User: The site on this target, a bacterial DUF4382 domain-containing protein, features a loop tryptophan, with aliphatic and polar residues nearby. What should a minibinder offer it?

Target sequence: MRVRPRGQNPLLLAPLLSFWLVACAGDPELRPDDVLRVELGLGDRDQVHRIVIMGGDRERASPLETVVNSGGYVEFVTADWLVHEIVFELDSLSADARAFLERTDQVASPPLLRRDSRYVVHFADGPPGRYPFVLEGNGAPGRGVVVLEAGP

Starting binder, 83 residues: MEHYKFKIEKYPNATIFVSKRNGKVTAAVQIDKRVSFAIELEDGEFKIIRDPDDEYFDELKDKDEEIKEIKKEAKKLALELAK

In silico complex, binder last:
């Protein structure tokens, strides 16, 4: 009677070591365009959430609420030739969120004076939470909100 | 942070927007719901930051004296806000 206990089960640890090589490609609809790649040095892993700004009797944002991943970008883009300014409502922010926007000089856009003008906000180390903003321009003020997700 | 709208009684189709942020004053002239001219005033110096460079400006050429008056008013309002 021969007993050979030579069962060899290769450890599954080799597949686990390969997991660090899986780069998370960003959502294709959130990929930066060529302008943002050149001007801001963004790549395929960066996620850019677009908010369209338009005027009329009232300033409007589309969408009204934008959920943004940790470390993500918001791009405000004008859709008309009216004057637009975007200003985060500092008095509606937590102290940490206010300090973040002030430290990064992202409280307010310059006046946006052309169709397809862009204002980009980077939520690098921003505290998660709500970032309400006001749109100022030709008509009555509009409002919107950025909701910054917590990081993984 | 300050944002003002000015109407000119003589030119009812024009609006001048004047804002002050971070020590810079911007005055933008909007005619027929289109920005046609804008200047920035910083440290006592004006810089043109929007100049008509599209088809809309060609439609305004026969209004040169009107546009000059409106631009002059925009500069005046920018100087007043800068004080």

Advisor: The binder starts with its strands and loops against the target's W81 to E85, A108 to R114 and E136 to G139. All structures and binding effects here are inferred by computation, not observed. Each trial mutates the parent, meaning the best design so far.

User: What is the net effect of H to M at position 3?

Advisor: A predicted gain, so this becomes the parent. In the binder's opening loop, histidine hydrogen-bonds to target E85 and rests against E136. Methionine instead lies against V83 and E85, with a backbone hydrogen bond to E136. Its flexible, nonpolar chain probably suits the valine.

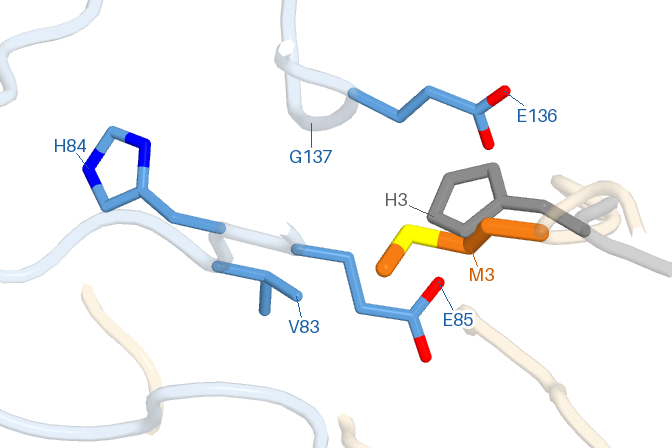
H to M at position 3 near target V83, E85 and E136, with the old side chain gray, the new one orange and target residues blue. Only one of the repeated predictions is pictured each time, with dashes for its possible hydrogen bonds; the description keeps to bonds found in a majority of the models.

User: Does E to R at position 2 strengthen binding?

Advisor: No, predicted binding stays roughly level, and the parent stands. This loop residue goes from grazing target E136 to leaning on V87, while binder R21 loses a salt bridge to target E85. The changes may cancel.

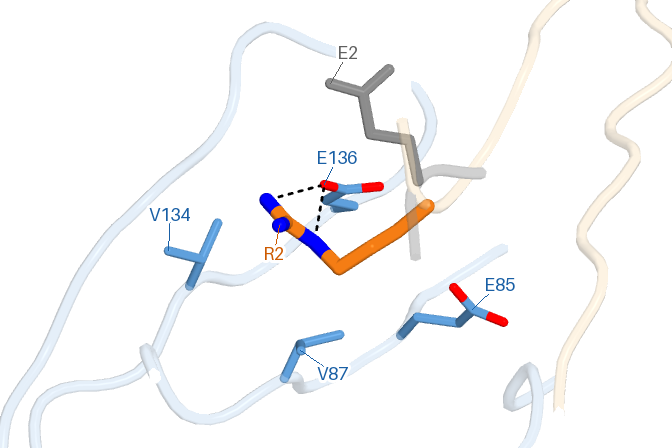
E to R at position 2, near target E85, V87 and E136.

User: Is E to R at position 2 favourable together with Q to E at 30 and R to N at 50?

Advisor: Favourable, as modelled, and all three carry forward. On strand 3, E30 keeps glutamine's hydrogen bonds to target N138 and the V83 backbone, and adds packing against V83. On strand 5, N50 removes a positive charge beside target R114, plausibly easing repulsion. R2 only brushes target E85, and binder T15 gains a hydrogen bond to N138. No single mutation can take the credit.

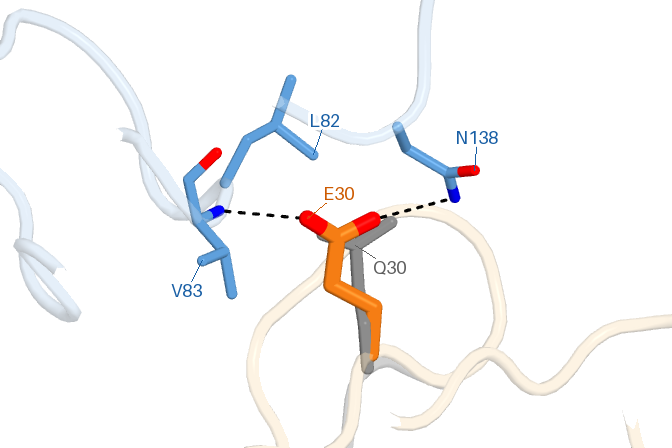
Q to E at position 30, near target L82, V83 and N138.

User: What comes of R to E at position 2, M to F at 3 and E to Q at 30?

Advisor: A net loss in predicted binding. E2 leaves the target, F3 reaches target G137 but gives up P111 and the backbone bond to E85, and Q30 no longer nestles against V83. Binder T15 also loses N138. The rigid ring may fit less well than methionine, but the reversions could matter too.

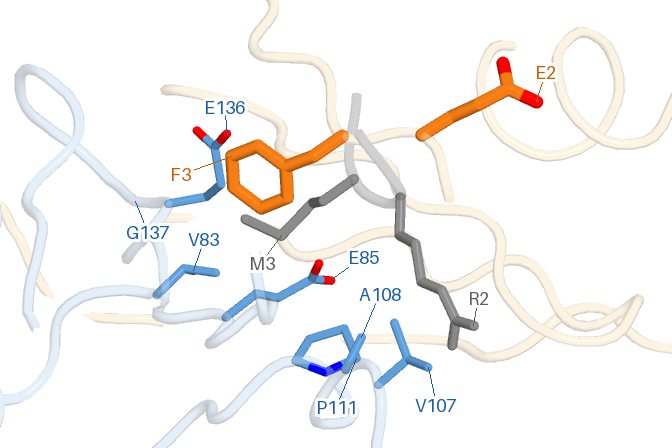
M to F at position 3 and R to E at 2, near target V83, E85, P111 and E136.

User: Do R to Q at position 2, F to L at 17, K to E at 33 and D to S at 51 tighten the hold?

Advisor: No, computed binding is about the same. On strand 2, L17 keeps phenylalanine's contacts with target V83 and N138 but misses G137, so a smaller hydrophobe seems tolerable in this combination. The other three positions are in loops and only skim the target, before and after.

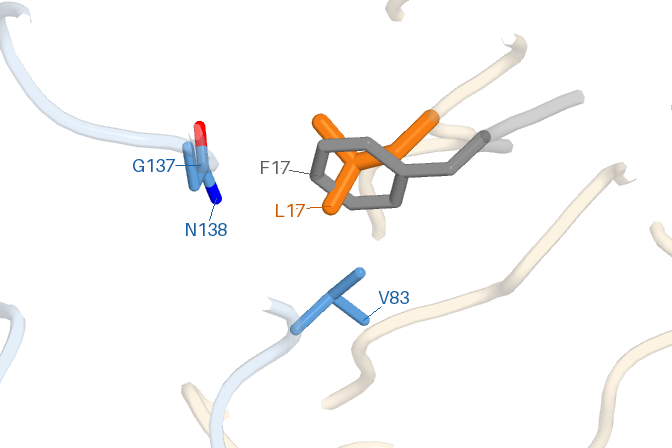
F to L at position 17, near target V83, G137 and N138.

User: How do F to I at position 17, A to K at 38 and F to Y at 57 fare?

Advisor: They are strongly unfavourable in the prediction, which yields no reliable bound arrangement. In the parent, F17 covers target V83, G137 and N138, A38 grazes L113, and binder F57 sits away from the interface. Isoleucine's branching or a long, charged lysine beside L113 could be responsible, but there are no dependable new contacts to judge by.

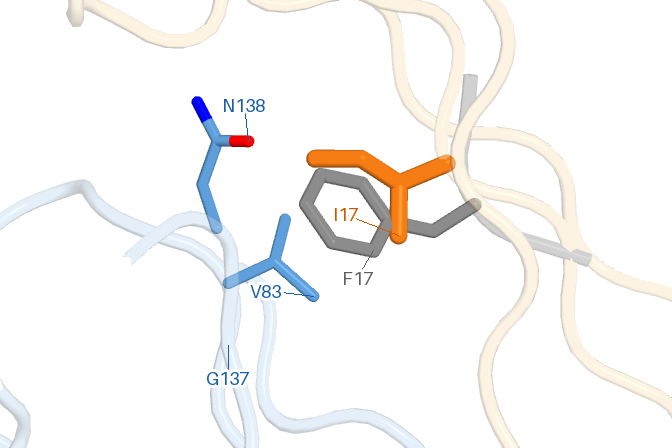
F to I at position 17, near target V83, G137 and N138.

User: What is the net effect of T to I at position 26, D to E at 51, F to K at 57 and K to R at 76?

Advisor: A predicted gain, and this set joins the parent. On strand 3, I26 meets target P111 as threonine does, and its nonpolar surface may suit the proline ring better. E51 loses a faint contact with target R114, while helix positions 57 and 76 stay off the interface. Salt bridges appear from binder R2 to target E136 and binder R21 to target D105. Which mutation matters is unresolved.

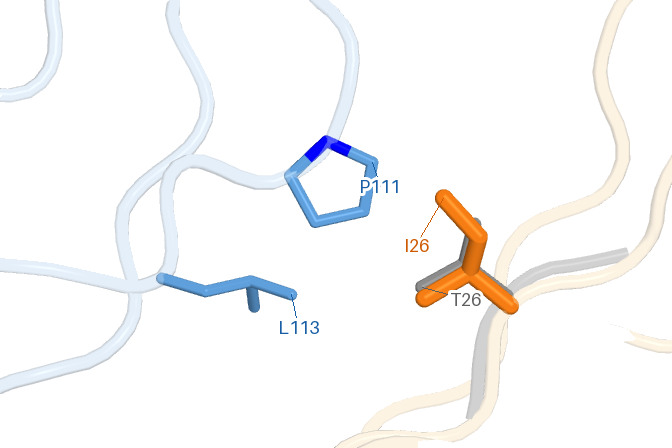
T to I at position 26, near target P111 and L113.

User: Is binding strengthened by L to A at position 41, E to K at 59 and A to D at 78?

Advisor: No, it is predicted to weaken. None of these strand and helix positions holds the target before or after, yet binder T15 loses its hydrogen bond to N138 and binder V35 its packing against W81. Shrinking a leucine or putting aspartate in a helix might unsettle the binder's fold.

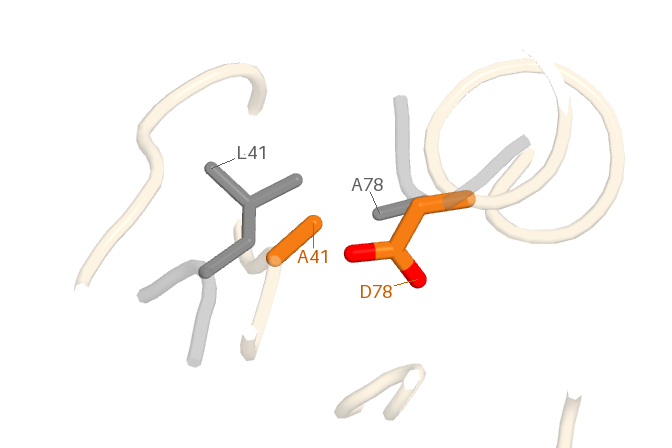
L to A at position 41 and A to D at 78, with no target residue close enough to draw.

User: Are F to Y at position 6, I to F at 8 and D to N at 62 favourable?

Advisor: They look neutral in the model. All three stay clear of the target. Binder K7 gains a hydrogen bond to target N138 while binder R2 loses its salt bridge to E136, possibly an even trade.

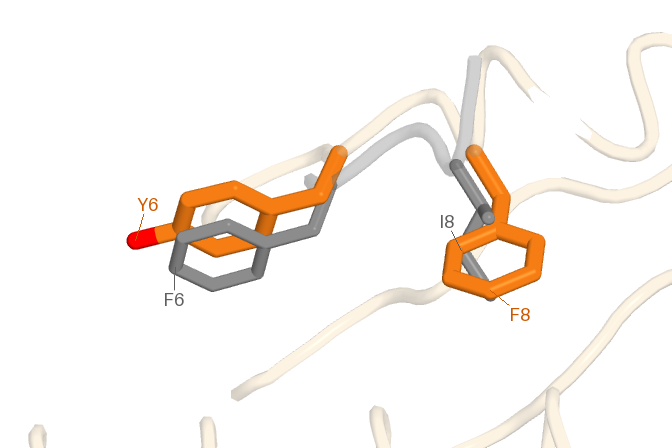
F to Y at position 6 and I to F at 8, with no target residue near enough to show.

User: What does E to Y at position 30 do on its own?

Advisor: It brings a large predicted loss. Tyrosine rests against target L82 and N138 but forfeits glutamate's hydrogen bonds to N138 and the V83 backbone. Binder T15 also loses N138. With only one mutation made, the position clearly matters, and the ring probably cannot put a hydrogen-bonding group where it is needed.

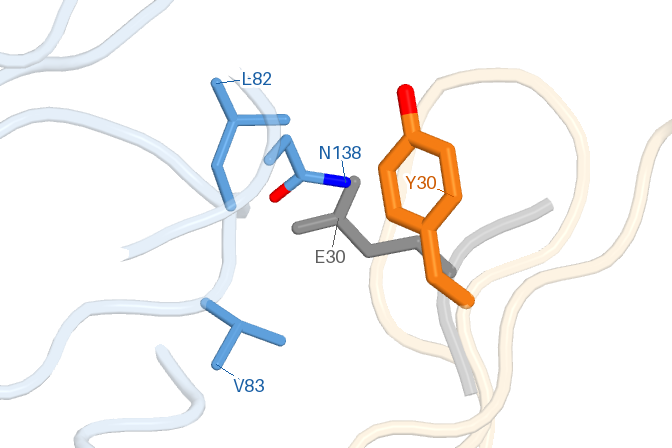
E to Y at position 30, near target L82, V83 and N138.

User: Do K to Y at position 5, A to G at 28 and E to F at 30 improve the grip?

Advisor: No, modelled binding is much weaker. On strand 1, Y5 preserves lysine's hydrogen bonds to the target backbone at G137 and N138, and adds packing there. G28 loses alanine's light touch on target V83 and L113. F30 contacts L82, V83 and N138, but its side chain cannot hydrogen-bond, which echoes the tyrosine result.

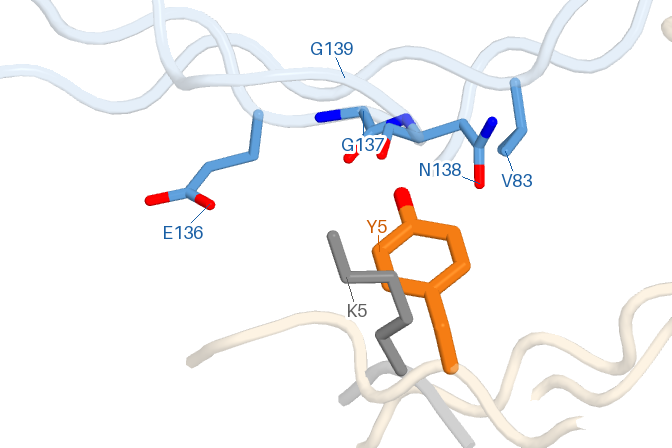
K to Y at position 5, near target G137, N138 and G139.

User: Which way do F to Y at position 17, E to Q at 30 and K to Y at 33 move things?

Advisor: Sharply toward weaker predicted binding. Y17 gains a hydrogen bond to target N138 but loses G137, and Y33 settles against L82, which lysine only brushes. Q30 keeps its bond to N138 but lets go of L82 and V83. Glutamine does reach the V83 backbone in earlier designs, so the new tyrosines may be displacing it.

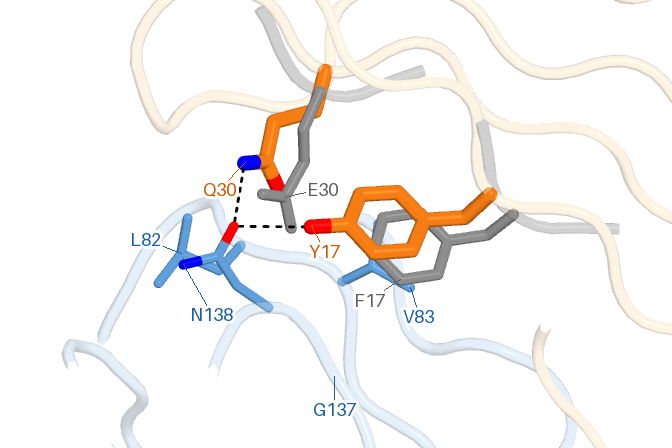
F to Y at position 17 and E to Q at 30, near target L82, V83, G137 and N138.

User: What is the result of R to H at position 2, R to G at 21, E to D at 30 and R to W at 34?

Advisor: A net loss in computed binding. H2 drops the salt bridge to target E136, and G21 abandons D105, A108 and P110. W34 only grazes target W81, which arginine lies against. D30 retains glutamate's hydrogen bonds, so the missing arginines are the likelier cause.

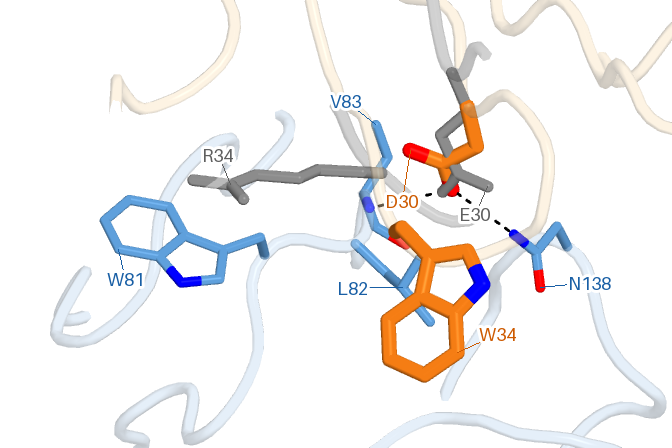
E to D at position 30 and R to W at 34, near target W81, L82, V83 and N138.

User: Do T to I at position 15, I to E at 26 and E to N at 30 strengthen binding?

Advisor: No, it is expected to be far weaker. I15 still touches target N138 but lacks threonine's hydrogen-bonding hydroxyl. Charged E26 has little contact left with the nonpolar P111. N30 bonds to N138 but loses L82 and V83, and binder V35 slips off W81 and V83. Any of these could contribute.

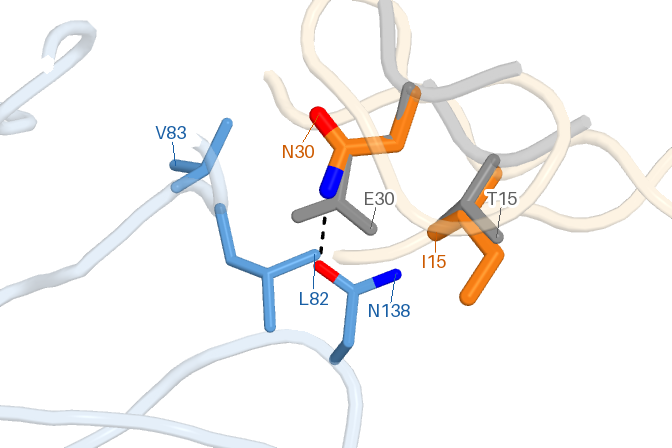
E to N at position 30 and T to I at 15, near target L82, V83 and N138.

User: Is I to L at position 48 favourable or unfavourable?

Advisor: Neither, by prediction. This strand 5 position makes no lasting contact with the target either way, and the swap preserves size and hydrophobicity.

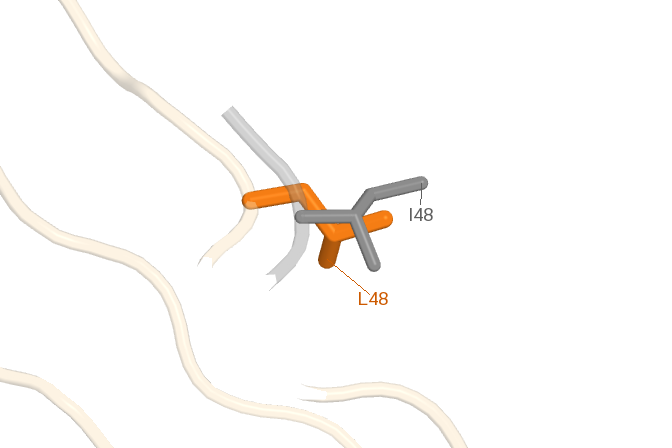
I to L at position 48, with no target residue close enough to draw.

User: What follows from F to G at position 17, R to K at 21, K to R at 33 and R to Q at 34?

Advisor: A large predicted loss, with the binder sitting differently on the target. G17 leaves target V83 and G137 uncovered, and K21 keeps the bond to the A108 backbone but loses the D105 salt bridge. R33 remains peripheral, and Q34 still meets W81. Binder M3 also loses much of its hold. Removing the ring at 17 plausibly takes away a central support, though that mutation is not isolated.

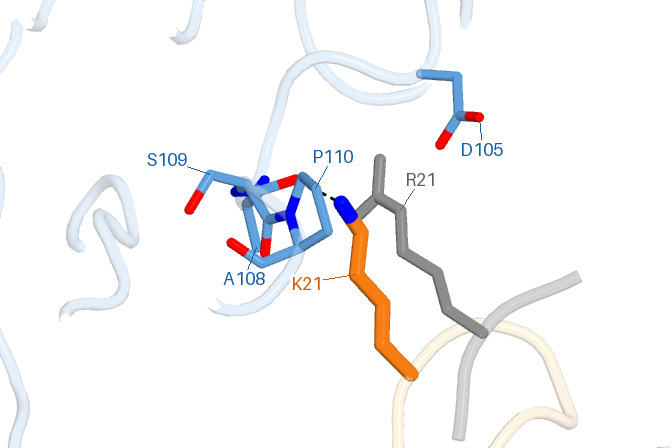
R to K at position 21, near target D105, A108 and P110.

User: Does K to R at position 71 strengthen the hold?

Advisor: No, modelled binding stays roughly where it is. The mutation keeps a positive charge on helix 2, away from the target.

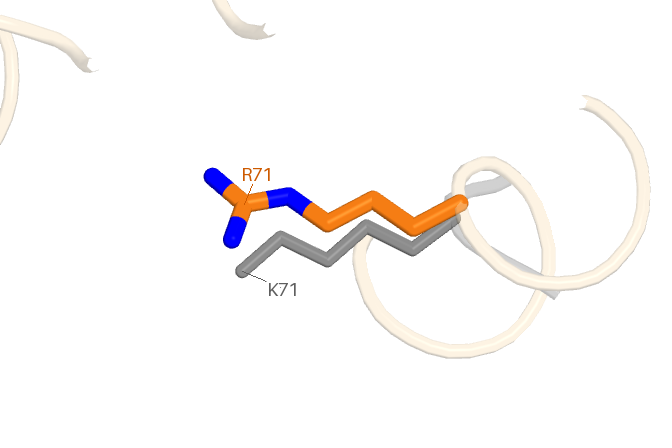
K to R at position 71, with no target residue near enough to show.

User: Are M to I at position 3, R to Y at 21, R to L at 34 and V to M at 35 favourable?

Advisor: They are markedly unfavourable in the prediction. I3 no longer reaches target V83 or P111. Y21 lies against S109 and P110 but loses arginine's bonds to D105 and A108, while L34 still meets W81. On strand 4, M35 keeps the backbone pairing with W81 but loses valine's packing against W81, V83 and L113. Shape seems to matter as well as hydrophobicity.

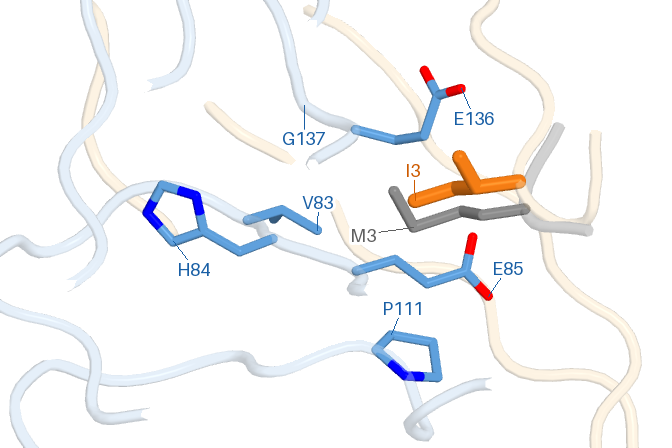
M to I at position 3, near target V83, E85, P111 and E136.

User: Which design is best overall?

Advisor: The one from the seventh trial, which carries R2, M3, I26, E30, N50, E51, K57 and R76. It is predicted to bind far better than the start, with a confidently modelled interface.

Final sequence: MRMYKFKIEKYPNATIFVSKRNGKVIAAVEIDKRVSFAIELEDGEFKIINEPDDEYKDELKDKDEEIKEIKKEAKRLALELAK

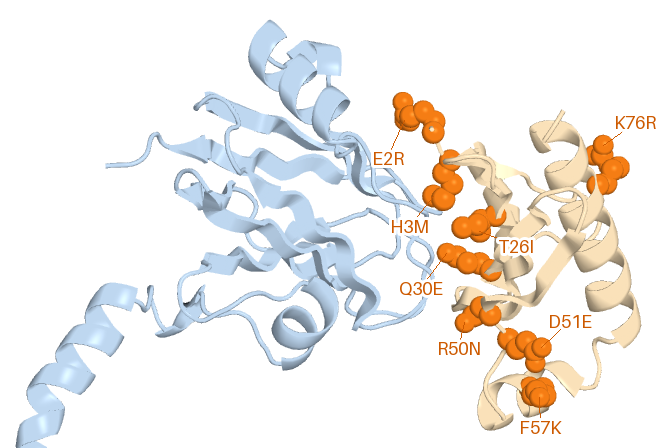
The final complex, with the target pale blue, the binder pale orange and side chains that differ from the start as orange spheres.

User: So what does this target want from a binder?

Advisor: The predictions favor nonpolar cover around target V83, P111 and L113, from binder M3, F17, I26, V35 and I49, with V35 also pairing its backbone with W81 and R34 resting against that ring. They favor glutamate at 30, hydrogen-bonding to target N138 and the V83 backbone, supported by binder T15 and K5 along the G137 and N138 loop. At the edges, they favor arginines at 2 and 21 facing target E136 and D105, and a neutral, polar residue at 50 beside target R114.

The clearest thing to avoid is an aromatic ring at 30. Glycine, isoleucine or tyrosine at 17, glutamate at 26, methionine at 35 and losing R21 also look risky, though each appears only alongside other mutations.